# Learning an ACT domain's surface, one substitution at a time

Target, an ACT domain-containing protein from Xanthomonadaceae: PVPGQLRHFRFAPRVEFSESAGGRRTRISLVAPDRPGLLADVAHVLRMQHLRVHDARIATFGERAEDQFQITDEHDRPLSESARQALRDALCACLDPV

Starting binder, a 90-residue minibinder: MSELERVLEENEFVFAQIIPVDENGEEIDPEATIYALEKEELREALRRVSEGPGRYKIRVYTANTGHGSSGGRRPYEFLLERANAAAAAQ

Backbone model:
């Protein structure tokens, strides 16, 4: 029999925040299983929360998507803790589909 | 821009980058890259940069664009030289 038709073990998405650009921006680090539409879902969340993107690093290592974004709110300020929590919840929800 | 507009019309837009490049197409100022999360935002930014000097690479991610470091799907890429020349209208 041909091996390799086993379902790949999936991991939970991770979303982490840090400061960037000397504290003027918020960095998002995303790690999730890659799939069609993943980037579209992420971009949709950013749009819906009225965020501006100042840098994007989009990479895949095997079946693992690793994206980094530097973002701000509409007024070019880093995200507050409550805004980061809202964003994390939205991203994790879209990155962990059934 | 007719090729660009065709891509935007035929595909589900995700986001785009307007990237300053040198004469060889190499990225020269990552801090000056403009990001657009909506098609109209992209069109506005293109109008603005096409009125000024410079050379830009426009990278468009659509719903069919995947993540990949090798062998994967690629975004659509366009060079603004043509649009810049047309918009500048000598």

The structures and the binding outcomes below all come from computation, not from measurement, so whether any of these designs really binds is unknown.

## The site on the target

The binder sits against a target helix, running from Leu39 to Arg47, and the neighboring strand, from Leu51 to Ile58. Leu39, Ala43, Leu46, Val53 and Ile58 offer greasy surface. Around them lie charges: Arg47, Arg52 and Arg57 are positive, while Asp41 and Asp55 are negative. The strand also exposes backbone that can hydrogen-bond.

Each trial changes the best design so far, called the baseline. A substitution is carried forward only if the predicted binding improves.

## The binder's strands and the loop at position 37

What happens when p.Tyr35Gln, in the binder's strand 2, is combined with p.Leu37Phe, in the loop just after it? Predicted affinity stays about the same, so the baseline is kept. Tyr35 lies along the target's Val53 to Ala56, and its side chain hydrogen-bonds to the backbone of Ala56. Gln35 bonds to the backbone of Val53 instead and touches only His54. Phe37 keeps its own backbone bond to Arg47 but loses Leu46. Gln is polar but not aromatic, so it may keep a hydrogen bond while giving up surface contact. The binder also shifts, which blurs the comparison.

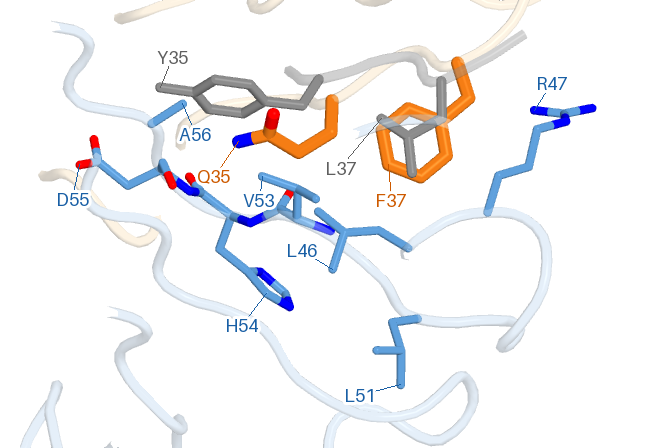
Close-up of p.Tyr35Gln and p.Leu37Phe near target residues Leu46, Arg47, Leu51, Val53, His54, Asp55 and Ala56, with the old side chains gray, the new ones orange and the target's residues blue. Each close-up shows one of several predicted models, with close polar atoms joined by dashes; some don't hold up in repeat predictions, and the text doesn't count them.

Can the binder do without two larger side chains, through p.Phe15Ala in strand 1 and p.Glu31Ala in a loop? This pair is predicted to bind more weakly, and the baseline stays. Phe15 rests on the target's Leu39 and Ile58, and Glu31 forms a salt bridge with Arg25. The model gives no reliable placement for either alanine. Alanine is small and uncharged, so it probably cannot replace the greasy contact or the charge pairing, but the trial does not show which loss matters more.

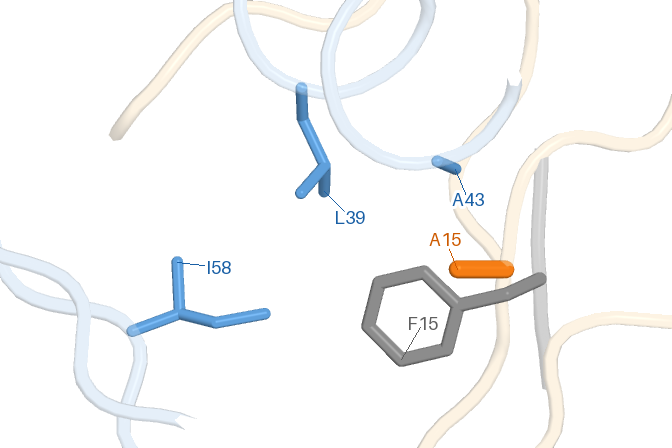
Close-up of p.Phe15Ala near target residues Leu39, Ala43 and Ile58.

Does a much larger aromatic ring help at the loop position, with p.Leu37Trp alone? It is predicted to be tolerated, with no real change in affinity, and is not carried forward. Trp37 reaches the target's Ala43 and keeps Arg47 and Val53, but contact with Leu46 and the backbone bond to Arg47 disappear. The binder shifts, and Phe15 and His67 lose contacts elsewhere. The bulk of Trp may gain surface here only at the expense of its neighbors.

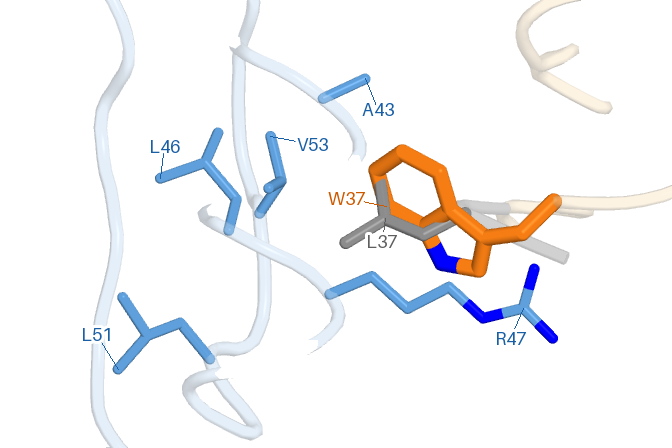
Close-up of p.Leu37Trp near target residues Ala43, Leu46, Arg47, Leu51 and Val53.

How much does a single hydroxyl matter in p.Tyr61Phe, on strand 3? Very little, it seems: predicted affinity is about the same, and the baseline keeps Tyr61. Tyr61 packs against the target's Leu39 and Ile58, while Phe61 keeps only Leu39. Both side chains are aromatic, and the hydroxyl makes no listed hydrogen bond to the target, which may be why its removal costs so little.

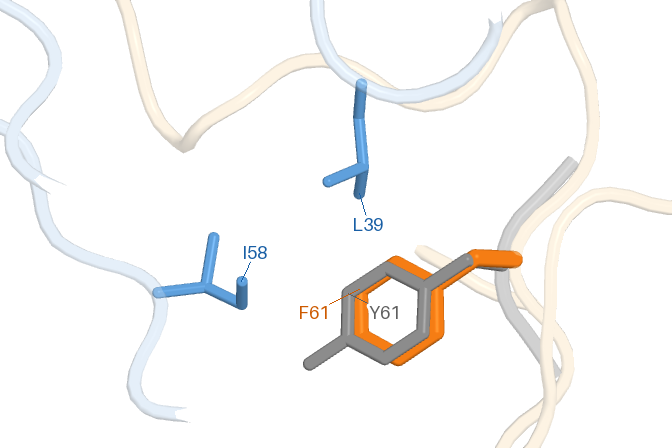
Close-up of p.Tyr61Phe near target residues Leu39 and Ile58.

What if position 35 becomes a smaller ring that is still polar, with p.Tyr35His? This substitution is predicted to bind more tightly, and it joins the baseline. The side chain's hydrogen bond moves from the backbone of Ala56 to that of Val53, and His35 still lies against Val53, His54 and Asp55. The binder shifts: its Arg73 gains a hydrogen bond to Thr60 and a salt bridge with Asp67, while His67 loses contacts with Asp34 and Thr60. Histidine combines aromatic surface with polarity, which may suit this strand, though the gains at Arg73 could contribute too.

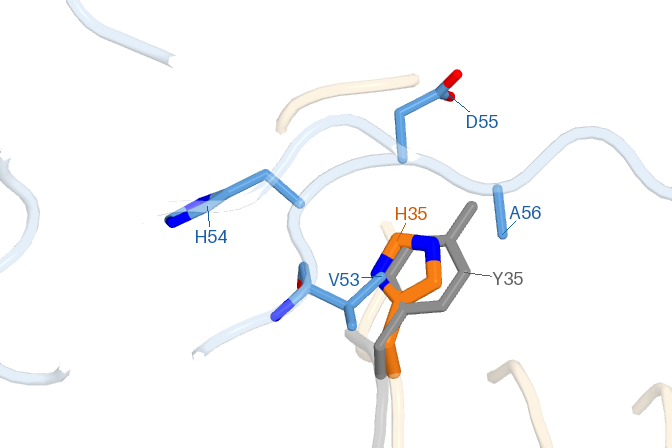
Close-up of p.Tyr35His near target residues Val53, His54, Asp55 and Ala56.

## The loop at positions 37 and 38

Must position 38, next along the loop, carry a charge, or will p.Glu38Pro do? The substitution is predicted to be damaging, and the baseline keeps Glu38. Glu38 lies against the target's Arg47, whereas Pro38 has no dependable position in the model. Proline is uncharged, so it likely loses a favorable attraction to the arginine.

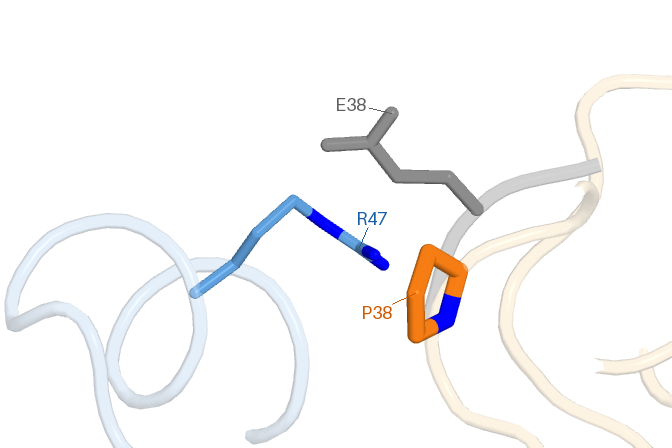
Close-up of p.Glu38Pro near target residue Arg47.

Could two milder changes be absorbed together, p.Leu37Thr and p.Arg73Lys, both in loops? The pair is predicted to bind more weakly, and neither is kept. In this baseline Leu37 covers the target's Ala43, Leu46, Arg47 and Val53, while Arg73 contacts Thr60 and Asp67. The new side chains cannot be placed with confidence. Threonine is smaller and more polar than leucine, which may cost greasy contact, but the lysine could also be responsible.

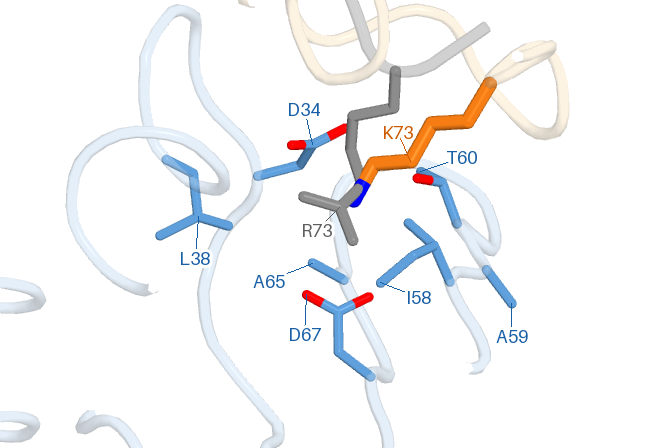
Close-up of p.Arg73Lys near target residues Asp34, Leu38, Ile58, Ala59, Thr60, Ala65 and Asp67.

What does position 37 do when it alone becomes small and polar, with p.Leu37Ser? Predicted affinity decreases, and Leu37 remains. This time nothing else changes, so the loss belongs to this position. Leucine touches Ala43, Leu46, Arg47 and Val53, and the serine's placement is uncertain. Serine probably has too little greasy surface to cover that patch.

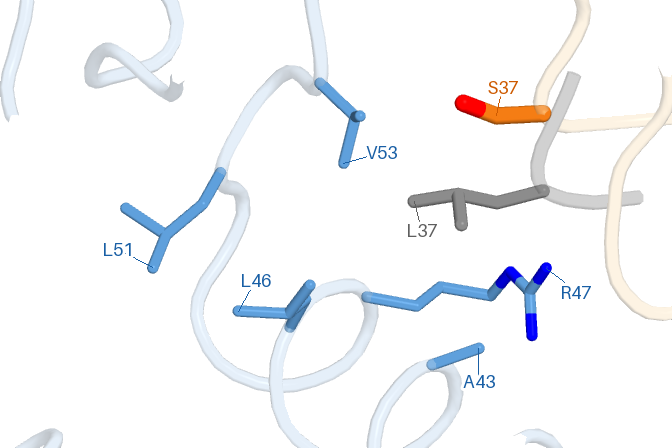
Close-up of p.Leu37Ser near target residues Ala43, Leu46, Arg47, Leu51 and Val53.

What follows from putting an acid on strand 1 and a ring in the loop, p.Phe15Asp with p.Leu37Phe? The combination is predicted to bind much more weakly, and the baseline is unchanged. Before the change, Phe15 packs against the target's Val53 and Ala56, and Leu37 against its usual four residues. Neither replacement has a trustworthy pose. Since Phe37 is tolerated alongside Gln35 in the opening trial, the charged Asp15 on a greasy surface is the likelier culprit, though the trial does not isolate it.

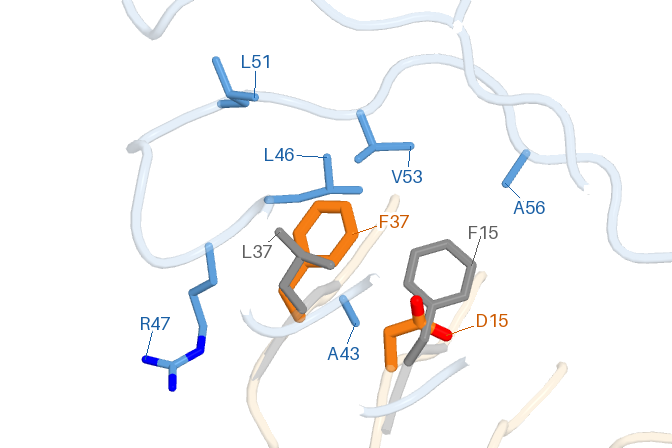
Close-up of p.Leu37Phe and p.Phe15Asp, with the variant laid onto the earlier design's pose, near target residues Ala43, Leu46, Arg47, Leu51, Val53 and Ala56.

Does tryptophan behave differently in the current baseline, when p.Leu37Trp comes with p.Glu41Asp on helix 2? The pair is predicted to bind much more tightly, and both substitutions are carried forward. Trp37 now packs on Ala43, Leu46, Arg47, Arg52 and Val53. Its backbone bonds to Arg47, and its side chain to the backbone of Leu51. Position 41 has no steady target contact before or after. Val14 gains a backbone bond to Arg47 and His35 a side-chain bond to the backbone of Ala56, while Glu31 loses its salt bridge with Arg25. The broad ring system probably helps by covering more surface than leucine, but the share owed to Asp41 is unknown.

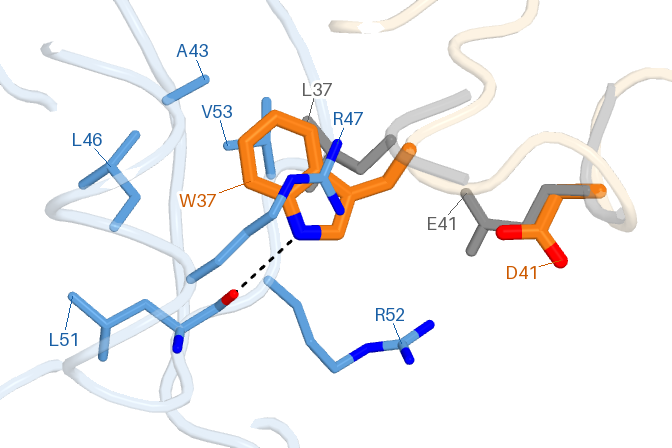
Close-up of p.Leu37Trp and p.Glu41Asp, with the old binder laid onto the new pose, near target residues Ala43, Leu46, Arg47, Leu51, Arg52 and Val53.

## Positions 63, 42, 11 and 89

Is there something to reach for at position 63, a loop site, with p.Ala63Arg? The substitution is predicted to be advantageous, and it enters the baseline. Ala63 makes only glancing contact with the target's Ala40. Arg63 packs on Ala40 and forms a salt bridge with the target's Asp41, and Val14 regains contact with Leu39. Pairing opposite charges is the likely benefit.

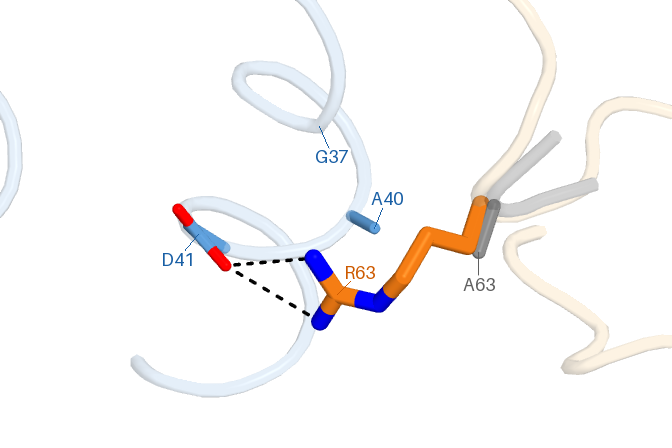
Close-up of p.Ala63Arg near target residues Gly37, Ala40 and Asp41.

What does trimming helix 2 do, with p.Leu42Ala? Predicted affinity barely moves, and Leu42 is kept. Neither side chain holds a steady contact with the target, so a small effect is unsurprising.

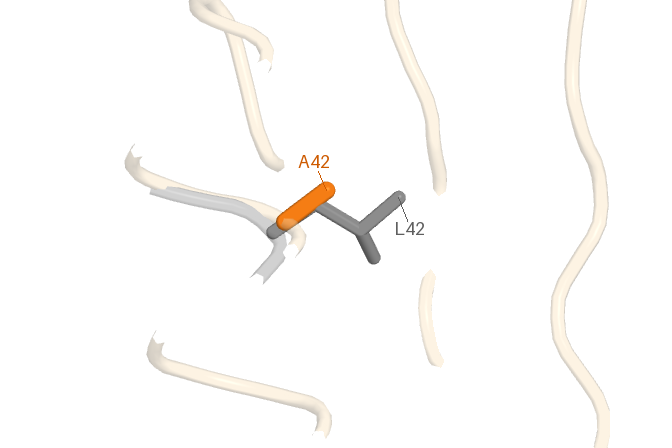
Close-up of p.Leu42Ala, with no target residue close enough to be drawn.

Does the loop before strand 1 respond to p.Asn11His? It is predicted to be tolerated without a meaningful change, and the baseline keeps Asn11. Both residues lack a lasting contact with the target, which probably explains the flat result.

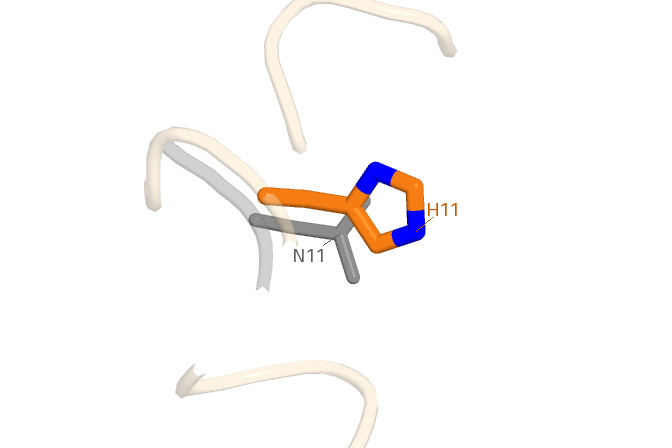
Close-up of p.Asn11His, with no target residue close enough to be drawn.

What if the same p.Asn11His is joined by p.Ala89Ser, near the chain's end? The prediction is again level with the baseline, which stays as it is. Position 89, like position 11, makes no steady target contact with either residue, so there is little for the change to disturb.

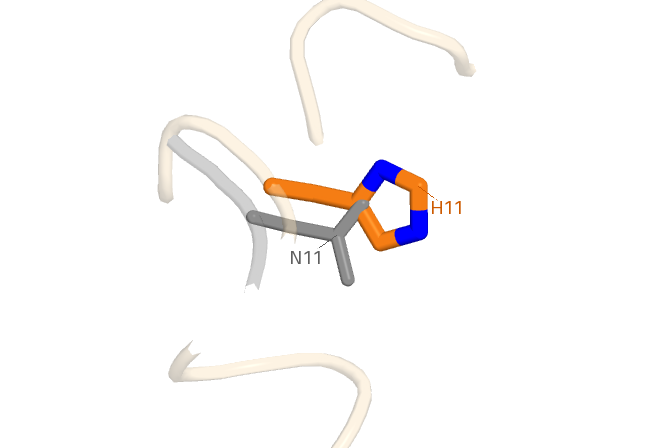
Close-up of p.Asn11His, with no target residue close enough to be drawn.

## The charged positions around the loop

Can reversed charge at position 38 be offset by a greasy ring in another loop, through p.Glu38Lys and p.His67Phe? Together they are predicted to bind much more weakly, and the baseline is retained. Glu38 forms a salt bridge with Arg47 in this baseline, and Lys38 has no steady contact. Phe67 gains Asp34, Leu38, Leu39, Ala65 and Asp67, where His67 had no steady contact. Trp37 loses Arg52, as does the binder's Asp41, which had a salt bridge to it. Placing lysine near the positive Arg47 is a plausible cause, and the added contacts at Phe67 do not prevent the drop.

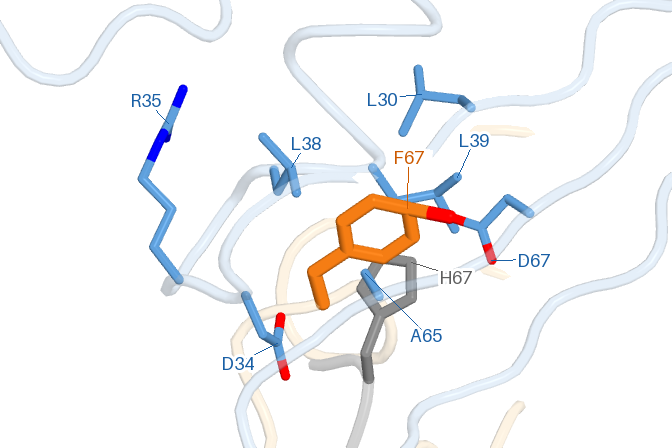
Close-up of p.His67Phe near target residues Leu30, Asp34, Arg35, Leu38, Leu39, Ala65 and Asp67.

Will a large ring at position 41 and a different positive side chain at 63 do as well, with p.Asp41Tyr and p.Arg63Lys? The pair is predicted to be severely damaging, and neither is adopted. The binder's Asp41 has a salt bridge with the target's Arg52, and Tyr41 has no steady contact. Lys63 still touches Ala40 but loses the salt bridge with the target's Asp41. Trp37 gains Phe69 yet gives up Leu46, Arg47 and its side-chain bond to the backbone of Leu51. Losing charge pairs probably hurts, but the two substitutions cannot be separated.

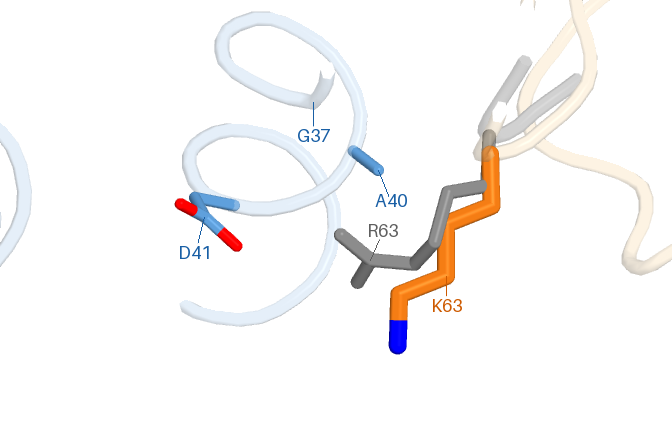
Close-up of p.Arg63Lys near target residues Gly37, Ala40 and Asp41.

Does a greasy side chain serve at position 38, when p.Glu38Val is made with p.Glu12Asp in the loop before strand 1? Predicted affinity falls sharply, and the baseline holds. Val38 hardly meets Arg47, so the salt bridge is gone. Glu12 only grazes Ala40, and Asp12 has no steady contact. Other losses follow: Val14's backbone bond to Arg47, Glu31's salt bridge with Arg57, and Trp37's contact with Arg47. Valine cannot pair with a positive charge, which may account for part of the fall.

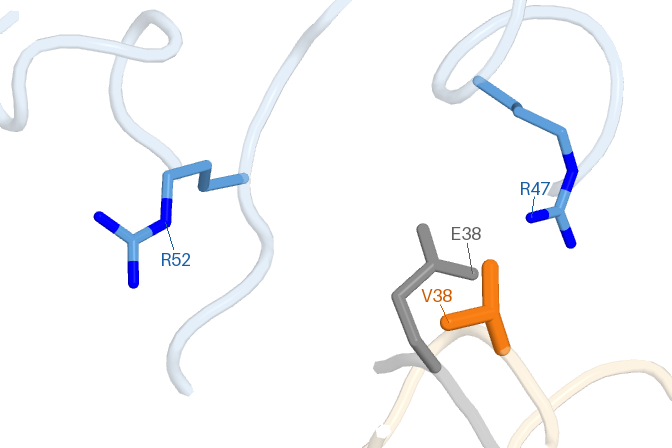
Close-up of p.Glu38Val near target residues Arg47 and Arg52.

## The best design and what this target wants

The best design carries p.Tyr35His, p.Leu37Trp, p.Glu41Asp and p.Ala63Arg, and is predicted to bind much more tightly than the start: MSELERVLEENEFVFAQIIPVDENGEEIDPEATIHAWEKEDLREALRRVSEGPGRYKIRVYTRNTGHGSSGGRRPYEFLLERANAAAAAQ

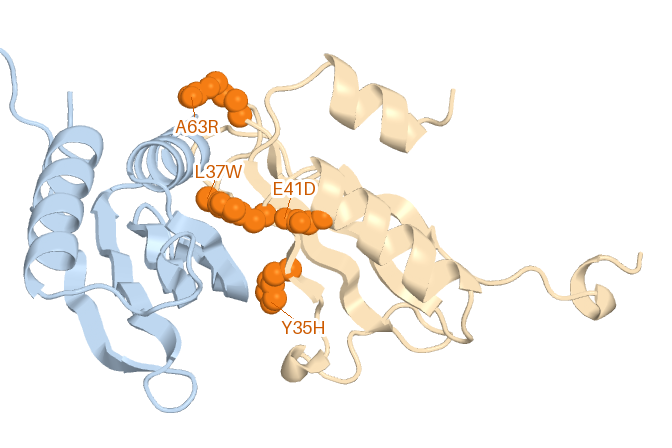
The whole final complex, with the target pale blue, the binder pale orange and the side chains that differ from the start shown as orange spheres.

The predictions favor a greasy center ringed by matched charges. At position 37, a broad aromatic side chain does best in the later baseline, although Trp brings no gain in the starting design. Serine is too little there, and threonine also fares poorly, though in a pair. Position 15 appears to want a greasy ring against Leu39, Ala56 and Ile58, since alanine and aspartate both appear in losing pairs. Position 61 accepts Tyr or Phe. Position 35 favors His, which combines a ring with hydrogen bonding along the strand.

At the rim, position 38 should stay acidic to face Arg47: proline alone is damaging, and lysine and valine both sit in pairs that fall sharply. Arg63 suits the target's Asp41. The binder's Asp41 faces Arg52 and is worth keeping, though no trial isolates it. Glu31 pairs with Arg57 in the final model but also lies near the like-charged Asp55, so its value is less certain.

What to avoid is small or charged residues on the greasy center, and lost or reversed charge opposite the arginines. Positions 11, 42 and 89 have little predicted influence in the changes tried, so effort is better spent where the binder meets the target.